Designing a minibinder against a Verrucomicrobiota translational repressor

The target is the cytotoxic translational repressor of a toxin-antitoxin stability system from Verrucomicrobiota.

Target sequence: MSDRRRHYESHLSSAAAAFVIGLPRCKQRLVLDLADQLAAHPFQVSDYRETDAAGRMVENLLCDGYLFSYWVDHASREVRITDIIKI

Starting binder: MKEEKLKEIEKLLKEKAEEIEGLDELQQKVAFIAHLAGLKKRFPEVLSGEEIDKRLEKFYKKILERPGVSPEELFEEAMEVLREFFEEYVLQ

Here is the predicted structure of the unmutated complex.
Amino acid sequence: MSDRRRHYESHLSSAAAAFVIGLPRCKQRLVLDLADQLAAHPFQVSDYRETDAAGRMVENLLCDGYLFSYWVDHASREVRITDIIKI
Amino acid sequence: MKEEKLKEIEKLLKEKAEEIEGLDELQQKVAFIAHLAGLKKRFPEVLSGEEIDKRLEKFYKKILERPGVSPEELFEEAMEVLREFFEEYVLQ
Repeated sequence: MSDRRRHYESHLSSAAAAFVIGLPRCKQRLVLDLADQLAAHPFQVSDYRETDAAGRMVENLLCDGYLFSYWVDHASREVRITDIIKI
Repeated sequence: MKEEKLKEIEKLLKEKAEEIEGLDELQQKVAFIAHLAGLKKRFPEVLSGEEIDKRLEKFYKKILERPGVSPEELFEEAMEVLREFFEEYVLQ
């Protein structure tokens, strides 16, 4: 059964988008695919989570040499990526 | 003063290292890396540029590849990187 309310989309902050634009094109594609994978699994267990200053539960997941910091906005069904760090 | 910024960064890193002592090893490493990345954004006047980015990338890879790194070691090794960077590029 297909239910659009179960589909999540990734959203990159301006800082995360700037990081991606600064990468070589092959790495841009890789990182954007990883971001989509985060949205495909919005309930996955991240490597570390903590509350930010705004009270949001920030997830931190190490994936393929990048650390993604994000929070899941269940009301809008978005995985909101706030930062991406090259490891 | 830039020396005061380094002391403040050191305090925040030490506090984080103490905070994460109860986590498992991977969680400790990820939490510490995420915290240090946040400090880069909080202290852009002293922690910006390609050189600190390269040094921190090397540090992150080193600690993720080594088993058995304690939070105290994470703190001490990070401070070694930061002090060398400050002496060479910031406190000139």

Every structure here, and every judgment of whether a change helps, hurts or preserves binding, is computed rather than measured.

The first trial makes three swaps in the binder's second helix: L to F at position 26, A to S at position 31 and A to S at position 34. L26 grazes the target's D47, A31 packs against its Y48, and A34 lies lightly against its N60 and L67. Predicted engagement falls sharply, and the starting design stays as the current lead. The variant has no reliable placement on the target. The serines may bring hydroxyls into spots that suit a methyl group, but no single swap can be blamed.

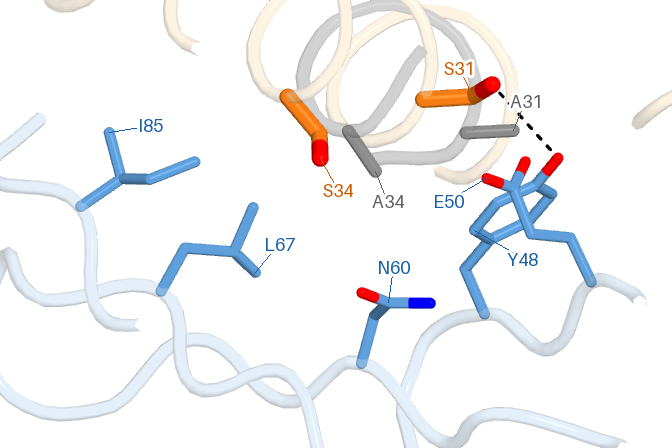
A to S at positions 31 and 34 near the target's Y48, N60 and L67, with old side chains gray, new ones orange and target residues blue. These views use one predicted model apiece and draw its polar contacts as dashes; some don't hold up in repeat predictions, and the text doesn't count them.

Next comes E to Q at position 57, in the third helix, where the glutamate packs against the target's K86 and forms a salt bridge with it. This raises predicted affinity, and the variant becomes the current lead. Q57 gives up the salt bridge but still lies against K86 and now reaches the target's I87. Since I87 ends the modelled chain, a neutral amide may sit more comfortably near its terminal carboxylate than an acid does.

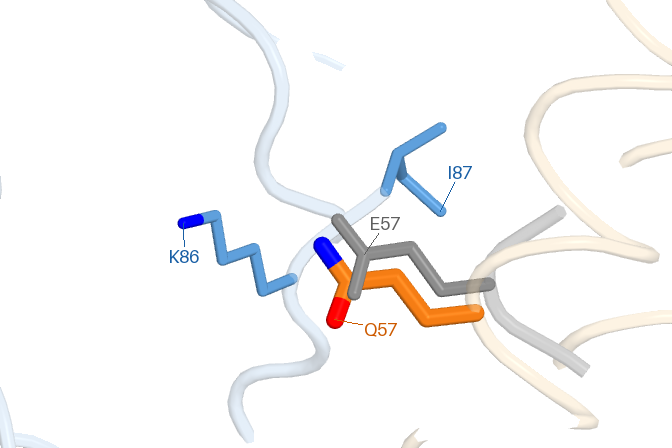
E to Q at position 57, beside the target's K86 and I87.

The third trial swaps Y to A at position 60, where the binder's ring rests on the target's I85 and I87. It leaves a far weaker binder in the prediction and is dropped. Alanine only brushes I87, and a new hydrogen bond from Q57 to the backbone of the target's K86 does not compensate. The tyrosine probably matters as a broad cover for the two isoleucines.

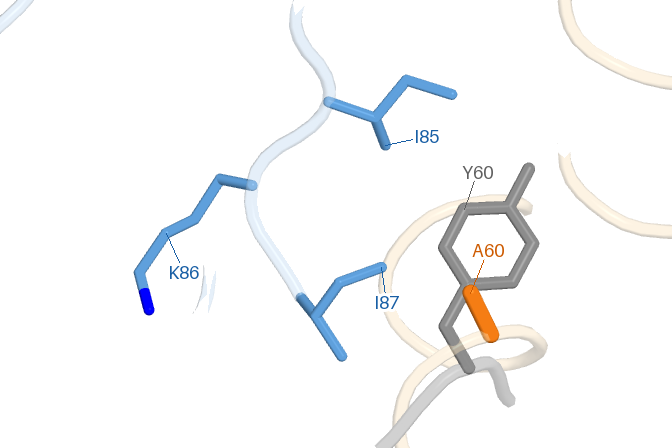
Y to A at position 60, with the target's I85, K86 and I87.

L to F at position 6 changes a residue in the first helix that has no lasting contact with the target. Computed engagement is comparable to that of the current lead, which stays. Phenylalanine makes no steady contact either, as one would expect this far from the interface.

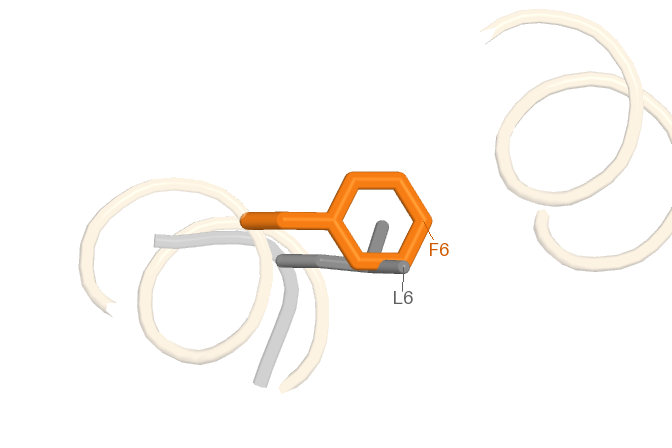
L to F at position 6, with no target residue close enough to draw.

Back in the second helix, V to H at position 30 replaces a side chain that packs against the target's D47 and Y48. This lowers predicted affinity drastically, so valine stays. The model no longer settles on a convincing complex. A larger, polar ring is probably too much for a site that a compact, branched hydrophobe fills well.

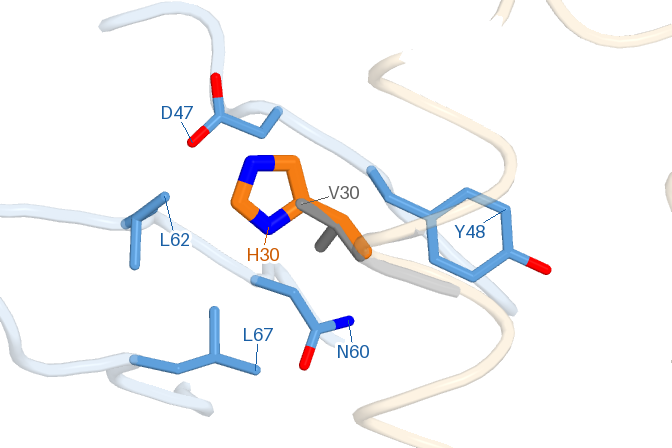
V to H at position 30, laid onto the earlier design's pose among the target's D47, Y48, N60, L62 and L67.

The sixth trial combines K to E at position 7, L to H at position 26 and K to R at position 61. K7 has no steady target contact, L26 grazes the target's D47, and K61 only skims its I87. Together they give a stronger predicted binder, and all three enter the current lead. H26 packs against D47 and hydrogen bonds to it, R61 packs against I87, and E7 stays clear of the target. Histidine is a more natural partner for an aspartate than leucine, and arginine offers more surface than lysine, though the credit cannot be divided.

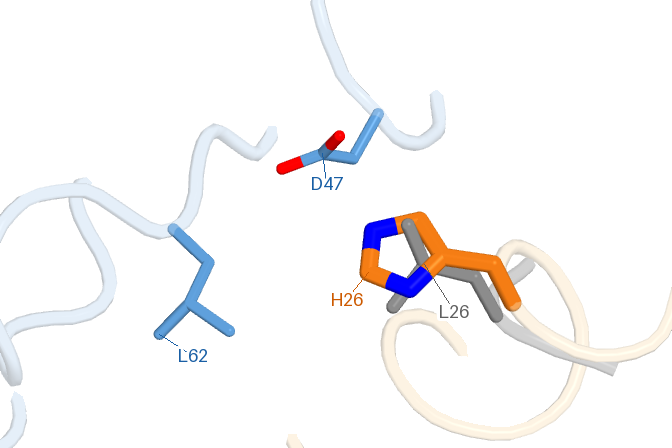
L to H at position 26, with the target's D47 and L62.

E to V at position 19 takes an acid in the first helix away from the like charge of the target's E50. Modelled engagement is about the same, and the swap is not kept. Valine finds no steady contact, so the repulsion goes with nothing in its place. That repulsion apparently costs little.

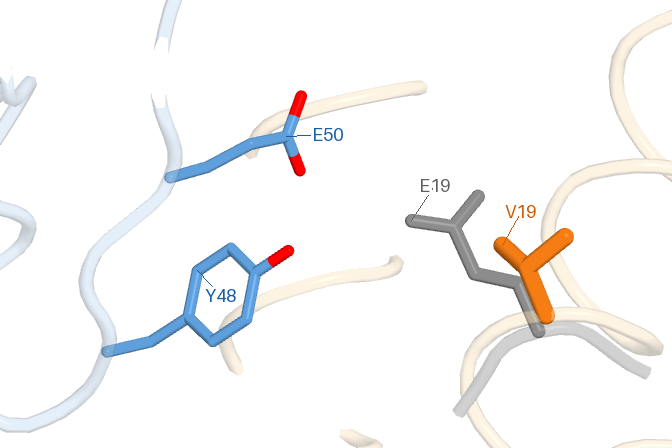
E to V at position 19, near the target's Y48 and E50.

The eighth trial swaps H to Y at position 26, A to D at position 31 and Q to R at position 57. H26 hydrogen bonds to the target's D47, A31 sits on its Y48, and Q57 packs against I87 and hydrogen bonds to that residue's backbone. Predicted affinity drops steeply, and the current lead stands. No dependable pose emerges. Tyrosine may be too long for the histidine's role, aspartate puts a charge against an aromatic ring, and arginine brings positive charge near the target's K86. Any of these could contribute.

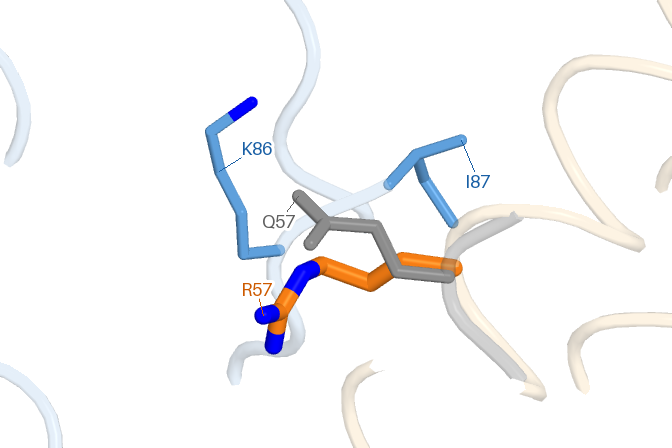
Q to R at position 57, beside the target's K86 and I87.

E to D at position 19 shortens the acid that lies near the target's E50. It leaves an about equally good binder by computation, and glutamate is retained. D19 is no longer steadily near E50 and touches nothing else consistently. As with valine, easing this like-charge approach brings no evident benefit.

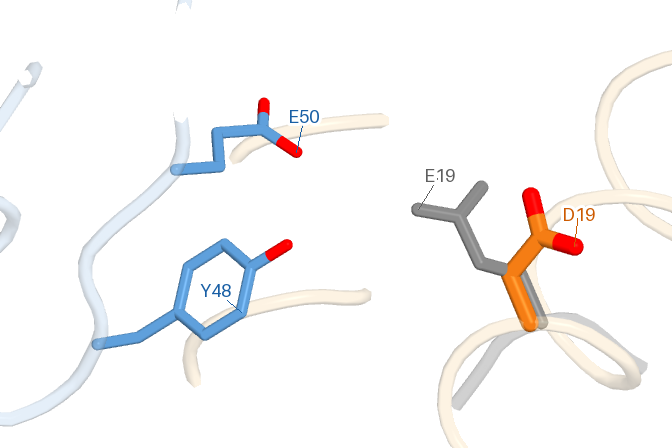
E to D at position 19, near the target's Y48 and E50.

The tenth trial is A to G at position 37, in the second helix, where the methyl group packs against the target's I85. Predicted engagement improves, and this becomes the current lead. Glycine itself only brushes the target's D83 and I85, but other binder residues gain: V30 packs against L67, I33 packs against I85, and K41 hydrogen bonds to the backbone of T82. Removing the methyl probably lets the helix settle closer to the target's strands, outweighing the usual cost of glycine in a helix.

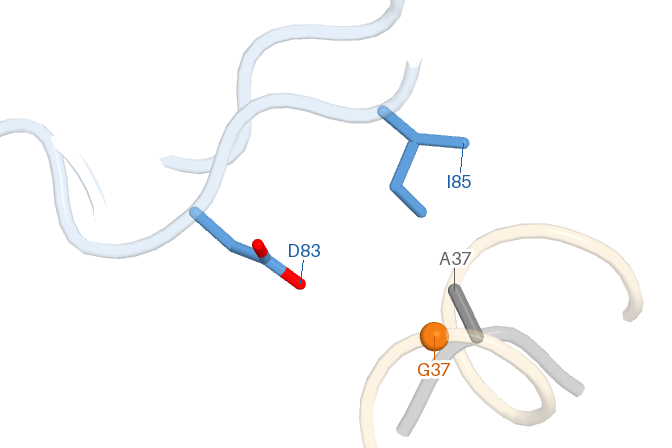
A to G at position 37, with the target's D83 and I85.

The next trial combines G to W at position 37, G to K at position 38 and K to H at position 41. Both glycines graze the target's D83, and G37 also brushes I85. K41 packs against D83, forms a salt bridge with it and hydrogen bonds to the T82 backbone. The set lowers predicted affinity and is discarded. W37 packs against D83 and I85 and hydrogen bonds to D83, while K38 forms a salt bridge with the target's E50. But H41 holds no steady contact, V30 loses the target's L62, and I33 loses I85. The tryptophan may prop the helix away, and the lysine's grip may be missed, but the two effects are not separated.

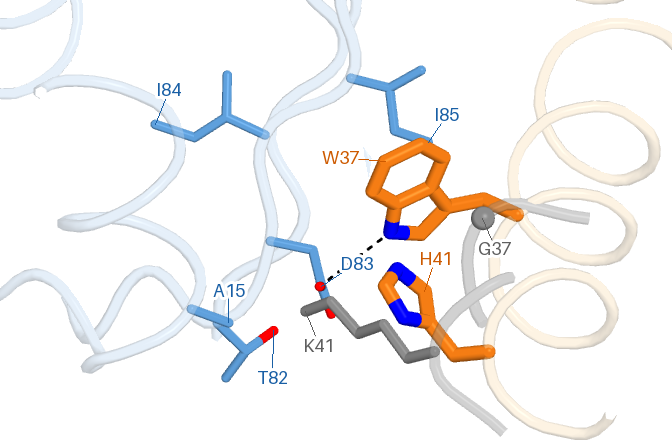
G to W at position 37 and K to H at position 41, with the target's A15, T82, D83, I84 and I85.

L to E at position 23 alters the loop between the first two helices, where leucine packs against the target's Y48. This makes for a much weaker predicted binder, so leucine stays. Glutamate has no lasting contact with the target. The likely cost is the lost hydrophobic cover on Y48, and an acid is also an awkward neighbour for the target's D47 and E50.

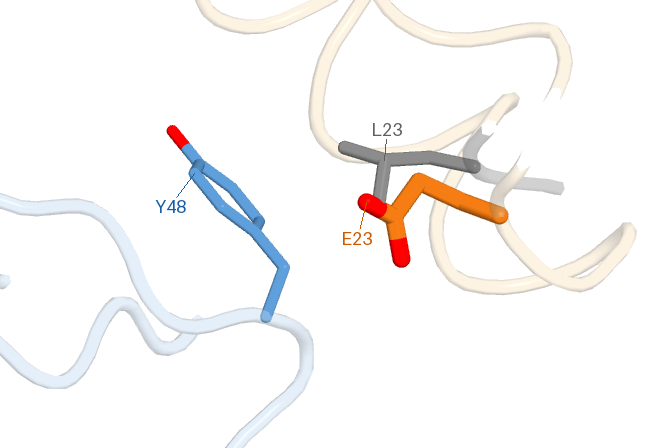
L to E at position 23, beside the target's Y48.

A to G at position 31 removes another group that packs against the target's Y48. Computed engagement is comparable, and the current lead keeps its alanine. Glycine just grazes Y48 and the binder's K16 gains a hydrogen bond to it, while V30 loses its packing on L62 and L64 loses its packing on I87. These shifts seem to cancel, so the methyl looks dispensable.

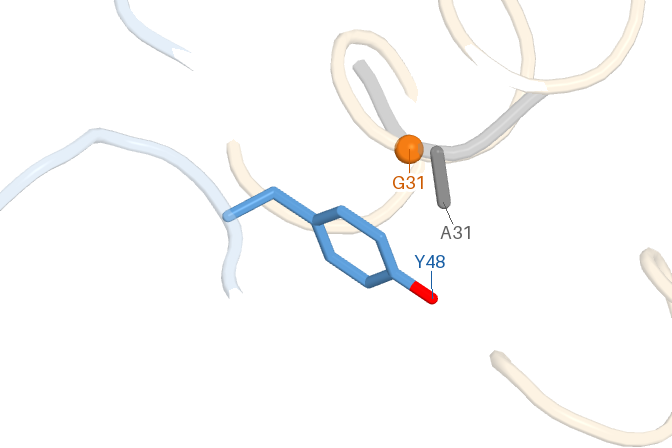
A to G at position 31, beside the target's Y48.

The fourteenth trial takes G to K at position 38 on its own, replacing a residue that only skims the target's D83. Predicted affinity is essentially unchanged, and the swap is not carried forward. K38 again forms a salt bridge with the target's E50, perhaps too exposed to water to count for much. Its neutrality suggests that the loss in the eleventh trial came mainly from position 37, position 41 or both.

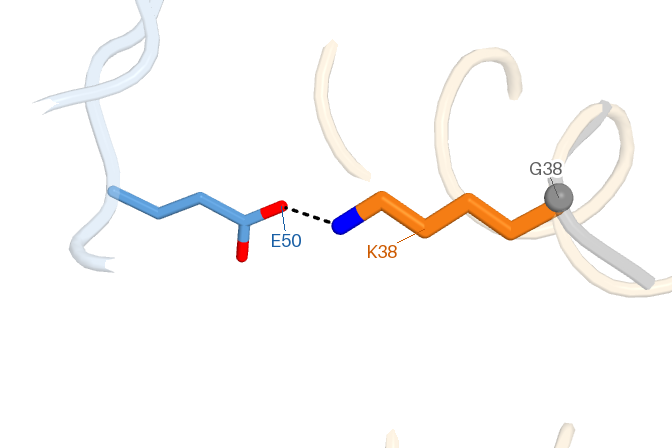
G to K at position 38, with the target's E50.

A to E at position 34 changes a binder residue in light contact with the target's N60, L67, S69 and I85. It leaves a far weaker binder in the model and is set aside. No trustworthy complex is found. Those light contacts probably mark a tight, partly hydrophobic space with no room for a long, charged side chain.

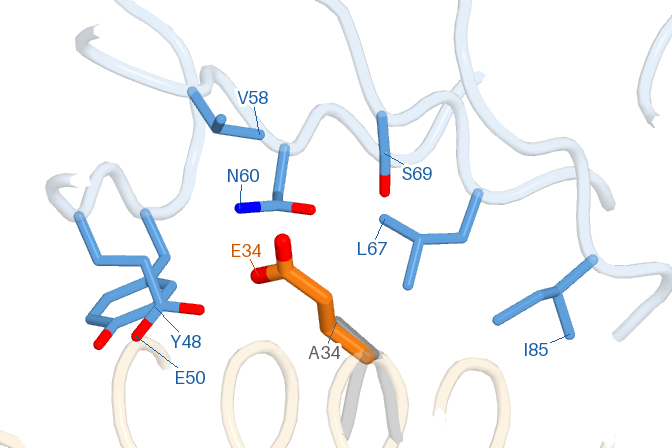
A to E at position 34, laid onto the earlier design's pose with target residues including N60, L67, S69 and I85.

K to R at position 16 exchanges the first-helix residue that forms a salt bridge with the target's E50. Predicted engagement matches the current lead fairly closely, and lysine stays. Arginine keeps the bridge, so either base seems to serve. Elsewhere the binder's E19 is no longer close to E50, Q57 loses its hydrogen bond to the I87 backbone, and L64 loses L62, with little net effect.

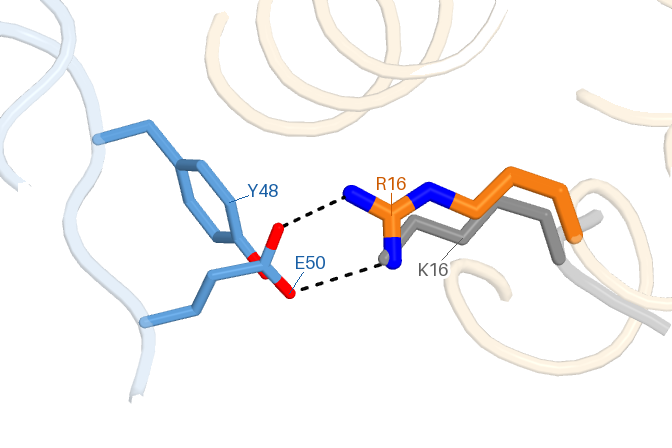
K to R at position 16, near the target's Y48 and E50.

The seventeenth trial swaps Q to E at position 57, R to K at position 61 and E to K at position 72. Q57 packs against the target's K86 and I87, R61 packs against I87, and both hydrogen bond to the I87 backbone. E72, in the fourth helix, has no steady target contact. Predicted affinity falls a long way, and none of the swaps is kept. E57 and K61 preserve the packing and E57 regains the K86 salt bridge, but both backbone hydrogen bonds go, and V30 loses the target's L62. K72 stays out of contact. This fits the earlier preference for glutamine at position 57, though the trial does not apportion the loss.

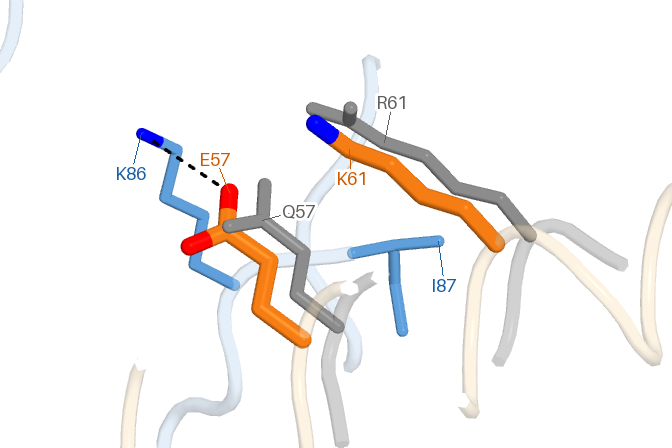
Q to E at position 57 and R to K at position 61, with the target's K86 and I87.

The best design overall is the one from the tenth trial. It carries K to E at position 7, L to H at position 26, A to G at position 37, E to Q at position 57 and K to R at position 61. It is predicted to bind far better than the starting design, with a confidently modelled interface.

Final binder: MKEEKLEEIEKLLKEKAEEIEGLDEHQQKVAFIAHLGGLKKRFPEVLSGEEIDKRLQKFYRKILERPGVSPEELFEEAMEVLREFFEEYVLQ

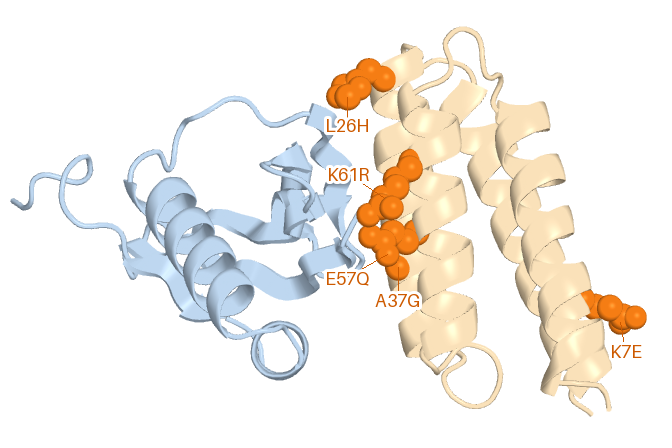
The whole final complex, with the target pale blue, the binder pale orange and the side chains that differ from the start as orange spheres.

The predictions favor a binder that lays its second and third helices closely over the target's strands. Hydrophobic packing carries much of the interface: L23 on the target's Y48, a compact V30 against D47, Y48, L62 and L67, and a large aromatic Y60 over I85 and I87. The binder's I33 and L64 add to that cover, though neither was varied. Where the second helix comes closest, the models favor small residues: alanine or glycine at position 31, alanine at 34 and glycine at 37.

Around this core, the favored design has H26 hydrogen bonding to the target's D47, K41 holding D83 and the T82 backbone, and a neutral Q57 joining R61 at the I87 backbone. The evidence for positions 26, 41 and 61 comes only from combined swaps. Either lysine or arginine at position 16 pairs with the target's E50, while adding another salt bridge there or relieving the nearby like charge makes little computed difference. The predictions argue against acids at positions 23, 34 and 57, a bulky polar ring at 30, and trimming away the aromatic side chain at 60.